Substitutions in a minibinder designed against peptidase M15

The target is peptidase M15 from Vibrionaceae.

Target sequence: MPIEGKYFKAHELACKCCGKHGVTQDLVNRLDLLRELWGKPIVLSSAYRCRNHPEERHKDTVGRHVQGIAVDIKYTGGELIELIALAKSLGFKGFGIAKTFLHIDLRKQDRYSVWFYN

Starting binder sequence: EEKKEEKFKFTFTEEQLDIILFLEREENFEEIVEVFKEEFEENPDNPERVQVYLAYLEFRDEFRKIFKDD

Backbone model:
Amino acid sequence: MPIEGKYFKAHELACKCCGKHGVTQDLVNRLDLLRELWGKPIVLSSAYRCRNHPEERHKDTVGRHVQGIAVDIKYTGGELIELIALAKSLGFKGFGIAKTFLHIDLRKQDRYSVWFYN
Amino acid sequence: EEKKEEKFKFTFTEEQLDIILFLEREENFEEIVEVFKEEFEENPDNPERVQVYLAYLEFRDEFRKIFKDD
């Protein structure tokens, strides 16, 4: 059975290029908590990515989406800072900021990585 | 995603990130500058809070670029 959550079903978490499943249960559990704290729908633009995904297949290292510990969340301008604060409280340590989505991931480190997409 | 990730990467402690999110959420820039000025005047050999403030300015510049076209 594919891993899914109360608010995030297996098809939402699957690789968009091939349909394979690969998210960790820990990720999904924290996403459900994030959704409950957020109080309104959270829409993912990406979750698990297989090694052949167009954004992953040329990389020398295994990305956090391939590891099953990352999602990209769609947001509008006023939502970003609160989403980061809530995800931080839930143990997310990686935060990639784009105009239309926020990448969060559960990388294991003591510090918080924050970056901007161009 | 990795191509874009490497443009401007910051690594923060939890306290540093909390300060940055507070500054950006509340737009309390002038109040925070006053706090850093007072801290520096009392402890002129403690550069850590100055370093956090300078990192915040770099973060804010990149953050504002994301939303200026909106």
């Amino acid at each position: 059975m594919p891993i899914e959550g109360k608010y995030f079903k297996a098809h939402e978490l699957a690789c968009k290029c091939c349909g394979k499943h690969g998210v960790t249960q820990d990720l999904v559990n924290r996403l459900d908590l994030l959704r409950e704290l957020w109080g309104k729908p959270i829409v993912l633009s990406s979750a698990y990515r297989c090694r052949n995904h167009p954004e992953e297949r040329h990389k020398d290292t295994v990305g956090r989406h391939v590891q099953g510990i990352a999602v990209d969340i769609k947001y509008t301008g006023g939502e970003l800072i609160e989403l980061i604060a809530l995800a931080k409280s839930l143990g997310f340590k990686g935060f990639g900021i784009a105009k239309t989505f926020l990448h969060i991931d559960l990388r294991k480190q003591d510090r918080y990585s924050v970056w901007f997409y161009n | 995603e990795e191509k874009k990730e490497e443009k401007f990467k910051f690594t923060f402690t939890e306290e540093q990130l909390d300060i940055i999110l507070f500054l950006e959420r509340e737009e309390n820039f002038e109040e925070i500058v006053e706090v850093f000025k007072e801290e520096f005047e009392e402890n002129p050999d403690n550069p850590e809070r100055v370093q956090v403030y300078l990192a915040y300015l770099e973060f804010r510049d990149e953050f504002r670029k994301i939303f200026k076209d909106d």

None of these binders has been made or assayed; all structures and binding effects are computational predictions.

Round 1 introduces L21W, and predicted affinity falls sharply. The binder's Leu21, in its first helix, rests against target Ile81, Ile84 and Ala85. The variant has no reliable placement, but the indole is probably too bulky for this hydrophobic patch. Leucine stays.

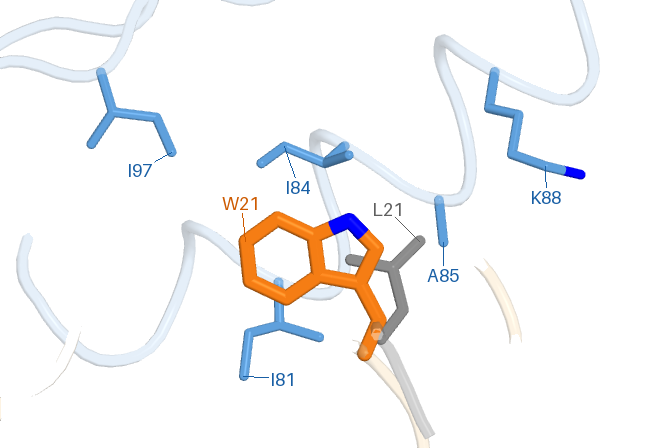
L21W near target Ile81, Ile84, Ala85, Lys88 and Ile97, with the old side chain gray, the new one orange and target residues blue. Each close-up shows one of several predicted models, with close polar atoms joined by dashes; the text goes by what most predictions agree on, which may be fewer bonds.

In round 2, D18I with E24D gives weaker predicted binding. Binder Asp18 forms a salt bridge with target Lys88, and Glu24 lies against target Ile81. The new contacts are uncertain, but isoleucine cannot make that bridge, and aspartate offers Ile81 less nonpolar surface. Either could contribute, and neither is kept.

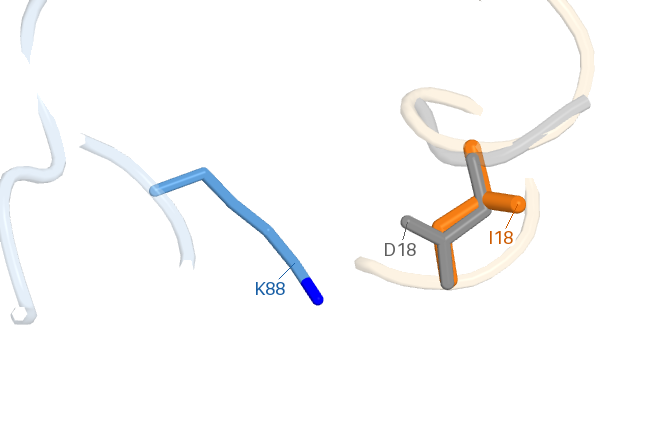
D18I beside target Lys88.

Round 3 pairs K7E with L17R, and predicted binding is much weaker. Binder Lys7 touches target Asn118, while Leu17 nestles against target Lys88 and Tyr112. Arginine could be repelled by Lys88, although the variant cannot be docked with confidence and the two effects are inseparable. Both are discarded.

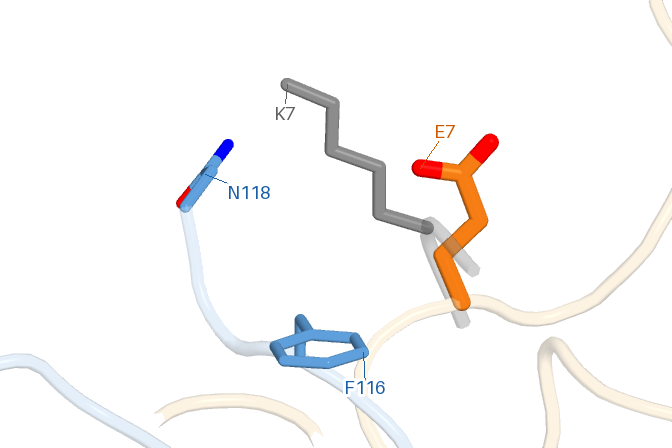
K7E, laid onto the earlier pose, with target Phe116 and Asn118.

T13S, in round 4, leaves predicted affinity about the same. Either small hydroxyl side chain in this binder loop only grazes target Arg111 and Tyr112. Binder Thr11 and Gln16 gain hydrogen bonds to Arg111, while contacts near both ends of the binder lapse. The starting design remains the best so far.

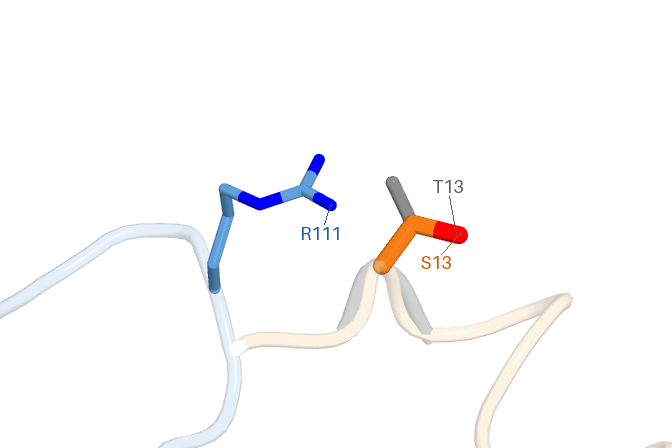
T13S near target Arg111.

Round 5 makes D45S, with little change in predicted binding. Neither residue in this binder loop holds a lasting target contact, and losing the salt bridge from binder Asp69 to target Lys99 has no evident cost. The substitution is not retained.

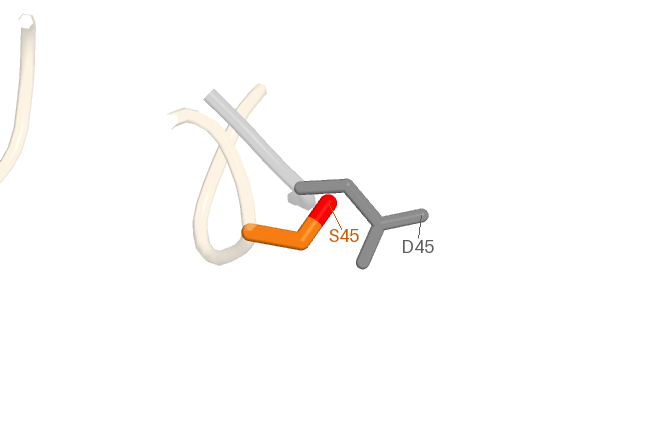
D45S, with the old binder laid onto the new pose and no target residue near enough to draw.

With K9H and E24L in round 6, predicted affinity rises. Binder Lys9 lies against target Trp115 but close to the like charge of target Arg107; histidine keeps the contact without that repulsion. Leu24 gives target Ile81 a hydrophobic partner in place of glutamate. Both are plausible gains, and the pair enters the best design so far.

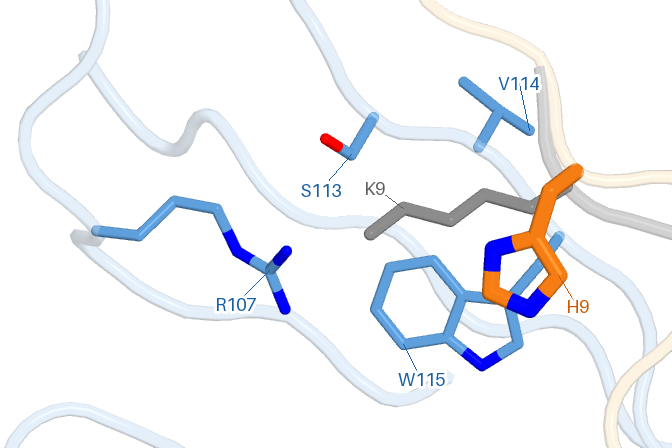
K9H with target Arg107, Ser113, Val114 and Trp115.

Predicted binding is essentially unchanged by E14D in round 7. The binder's shorter Asp14 preserves the salt bridge to target Lys88 and the contact with target Tyr112, to which it adds a hydrogen bond. Either acid appears to serve, and Glu14 stays.

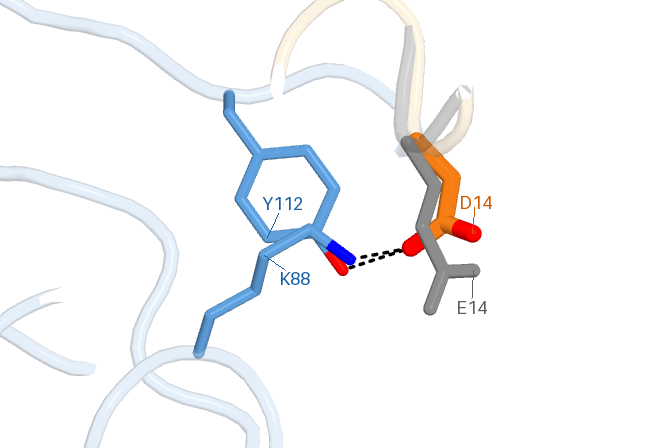
E14D with target Lys88 and Tyr112.

Round 8 tries F59Y, and predicted binding is stronger. In the binder's third helix, the ring still sits against target Val114 and Phe116, and its new hydroxyl hydrogen-bonds to the Val114 backbone. Satisfying a polar group on this target strand while preserving the packing probably explains the gain. Tyr59 is carried forward.

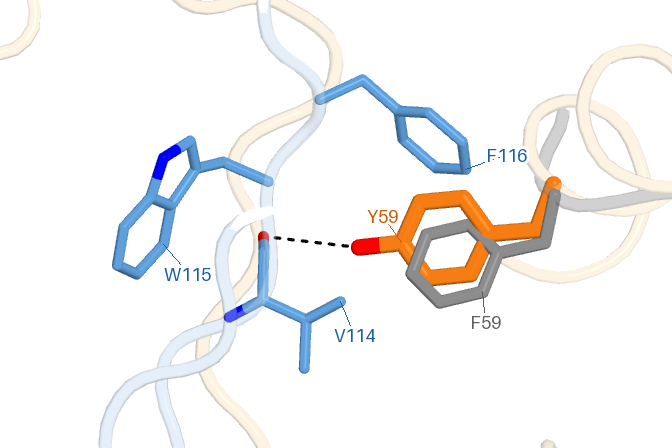
F59Y with target Val114, Trp115 and Phe116.

Round 9 combines K4H, F8S, R25K and F63M, and predicted affinity rises. Binder Met63 retains target Ile81 and Phe116 but gives up the phenylalanine's contacts with Leu80 and Ile97. Ser8 only brushes the strand where Phe8 met Phe116, and His4 comes lightly into reach of target Glu55 and Tyr117. Lys25 stays against Ile81 without the arginine's salt bridge to target Glu82. Elsewhere, binder His9 gains a hydrogen bond to target Ser113. These mixed changes single out no cause, and all four substitutions join the best design so far.

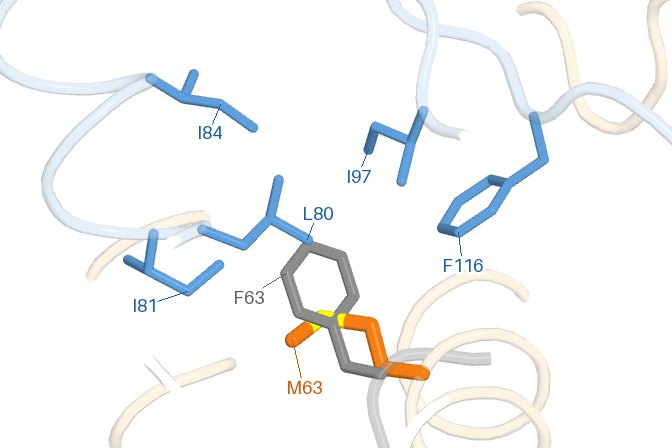
F63M with target Leu80, Ile81, Ile84, Ile97 and Phe116.

M63D follows in round 10, and predicted affinity falls steeply. Binder Asp63 loses the methionine's contacts with target Ile81 and Phe116, and the binder shifts position. A short, charged side chain is probably costly to bury on a surface that accepts phenylalanine or methionine. Met63 is retained.

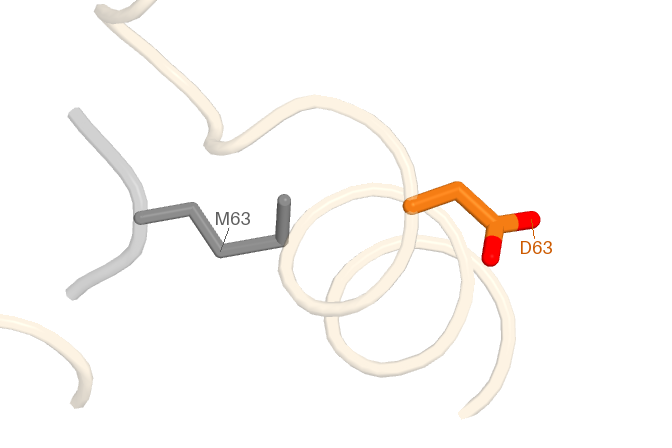
M63D, with the old binder laid onto the new pose and no target residue close enough to show.

In round 11, E6P makes predicted binding weaker. Proline touches target Trp115 as glutamate does, but binder His9 loses its hydrogen bond to target Ser113. Proline's restricted backbone may suit this binder loop poorly. Glu6 stays.

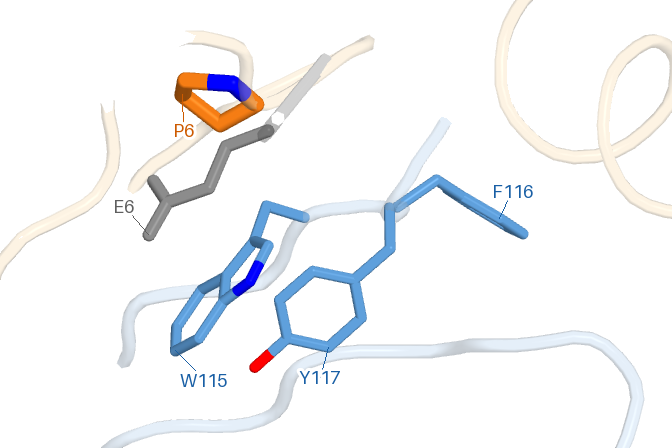
E6P with target Trp115, Phe116 and Tyr117.

Round 12 introduces E26Q, and predicted affinity rises. The substitution removes a negative charge from a binder loop, but neither residue engages the target steadily, so the contacts do not explain the gain. Gln26 becomes part of the best design so far.

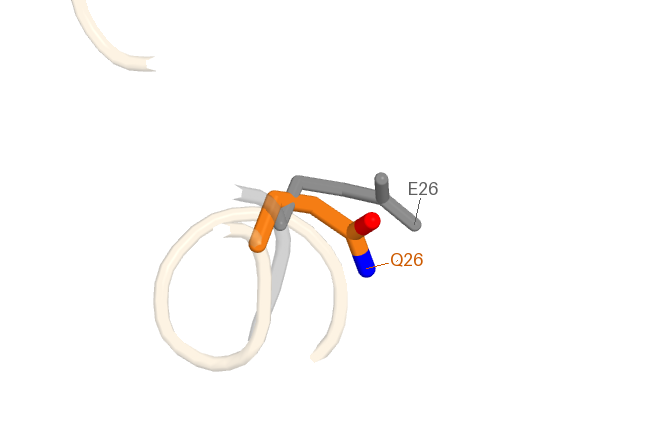
E26Q, with no target residue within drawing distance.

E5K and R49F together, in round 13, give far weaker predicted binding. Binder Glu5 hydrogen-bonds to target Asn118, whereas Lys5 meets it backbone to backbone. Binder position 49, in the third helix, has no steady target contact either way. The charge reversal or an effect on the binder's fold could be responsible, and both substitutions are dropped.

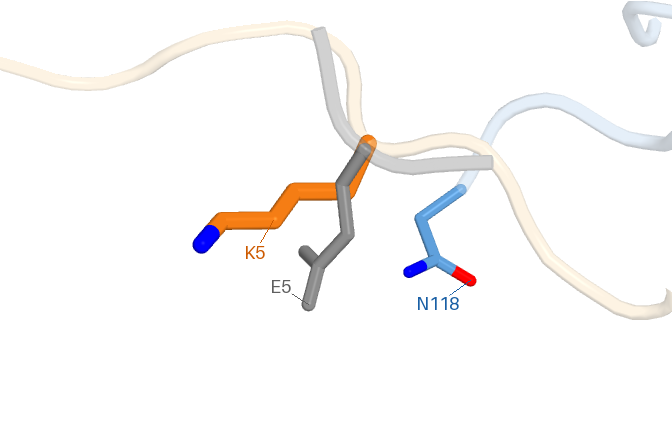
E5K beside target Asn118.

Round 14 brings D18Y, K25R, Y59F and F67L, and predicted affinity falls greatly. Binder Tyr18 loses the salt bridge to target Lys88, and Phe59 loses the hydrogen bond to target Val114, undoing round 8. Leu67 only skims target Gly77 and Leu80, where phenylalanine covers both and Tyr75. Arg25 regains the bridge to target Glu82, which apparently cannot offset the combined losses. None is adopted.

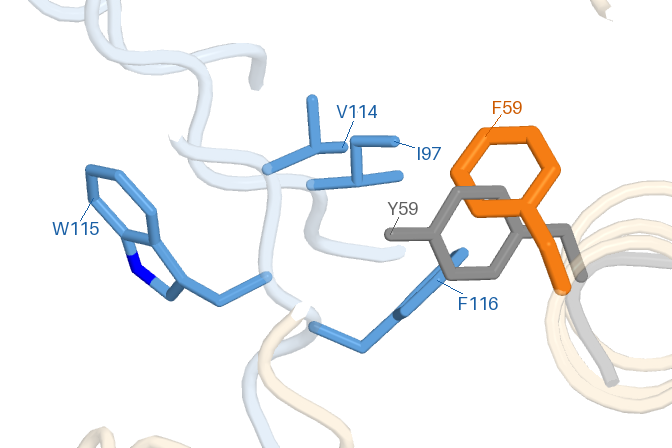
Y59F with target Ile97, Val114, Trp115 and Phe116.

With L57P in round 15, predicted binding is much weaker. Binder position 57 makes no lasting target contact with either residue. Proline, however, lacks a backbone amide hydrogen and probably distorts the helix that presents Tyr59, Met63 and Phe67. Binder His9 and Thr11 also lose contact with target Ser113. Leu57 stays.

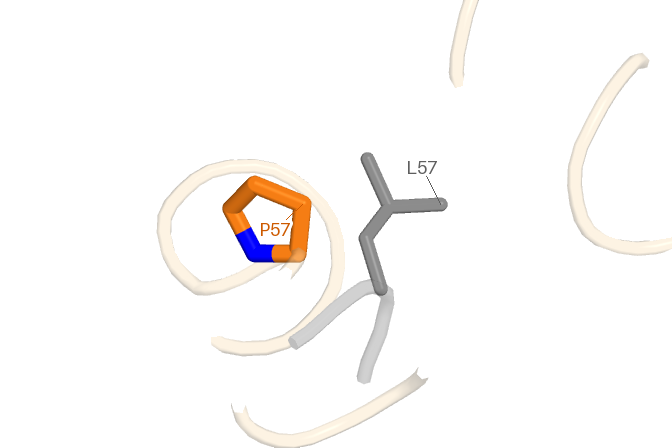
L57P, with no target residue near enough to appear.

Round 16 applies E2N, E5K, S8K and E14D, and predicted affinity falls sharply. Binder Asn2 removes a like charge near target Glu55, Lys5 bonds to target Asn118 through its backbone, and Lys8 touches the target strand as lightly as serine. Asp14 repeats the contacts that proved neutral in round 7. Elsewhere, binder Thr11 loses target Arg111 and Ser113, and Met63 loses target Phe116. E5K is shared with round 13, making it a suspect, but it is never tried alone. The set is not kept.

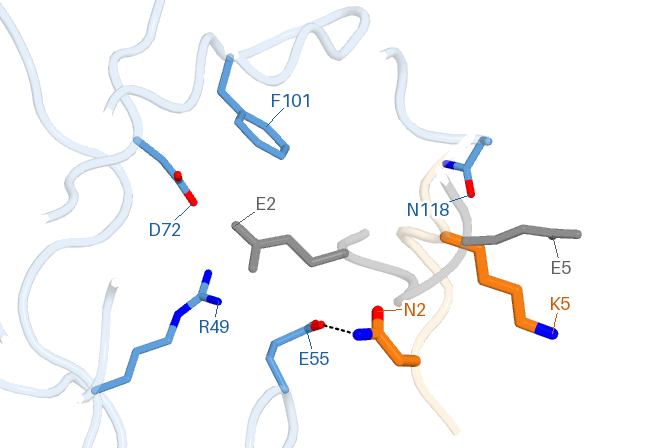
E5K and E2N with target Arg49, Glu55, Asp72, Phe101 and Asn118.

The best design overall comes from round 12 and carries K4H, F8S, K9H, E24L, R25K, E26Q, F59Y and F63M. Its predicted binding is much stronger than that of the starting design, and its interface is modelled with confidence.

Final binder sequence: EEKHEEKSHFTFTEEQLDIILFLLKQENFEEIVEVFKEEFEENPDNPERVQVYLAYLEYRDEMRKIFKDD

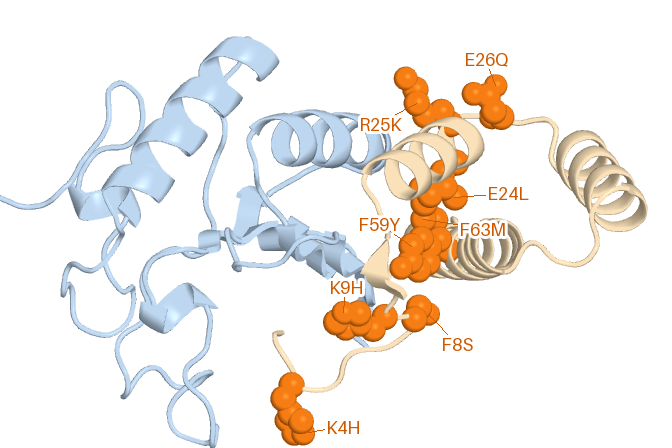
The final complex, with the target pale blue, the binder pale orange and side chains that differ from the start as orange spheres.

The predictions favor a binder that pairs backbone to backbone with target Tyr112, Val114 and Phe116, here through Phe12, Phe10 and Lys7, and covers the neighboring hydrophobic surface with helices. On the binder, they favor leucine at 21 against target Ile81, Ile84 and Ala85, tyrosine at 59 to reach the Val114 backbone, and a nonpolar residue such as methionine at 63. Glutamate or aspartate at 14 suits target Lys88, and glutamine is preferred to glutamate at 26 for reasons unknown. Evidence from combined substitutions also supports binder Glu5, His9, Leu17, Asp18, Leu24 and Phe67. The predictions disfavor tryptophan at 21, aspartate at 63 and proline at 6 or 57, and less certainly a positive charge near target Lys88 or Arg107.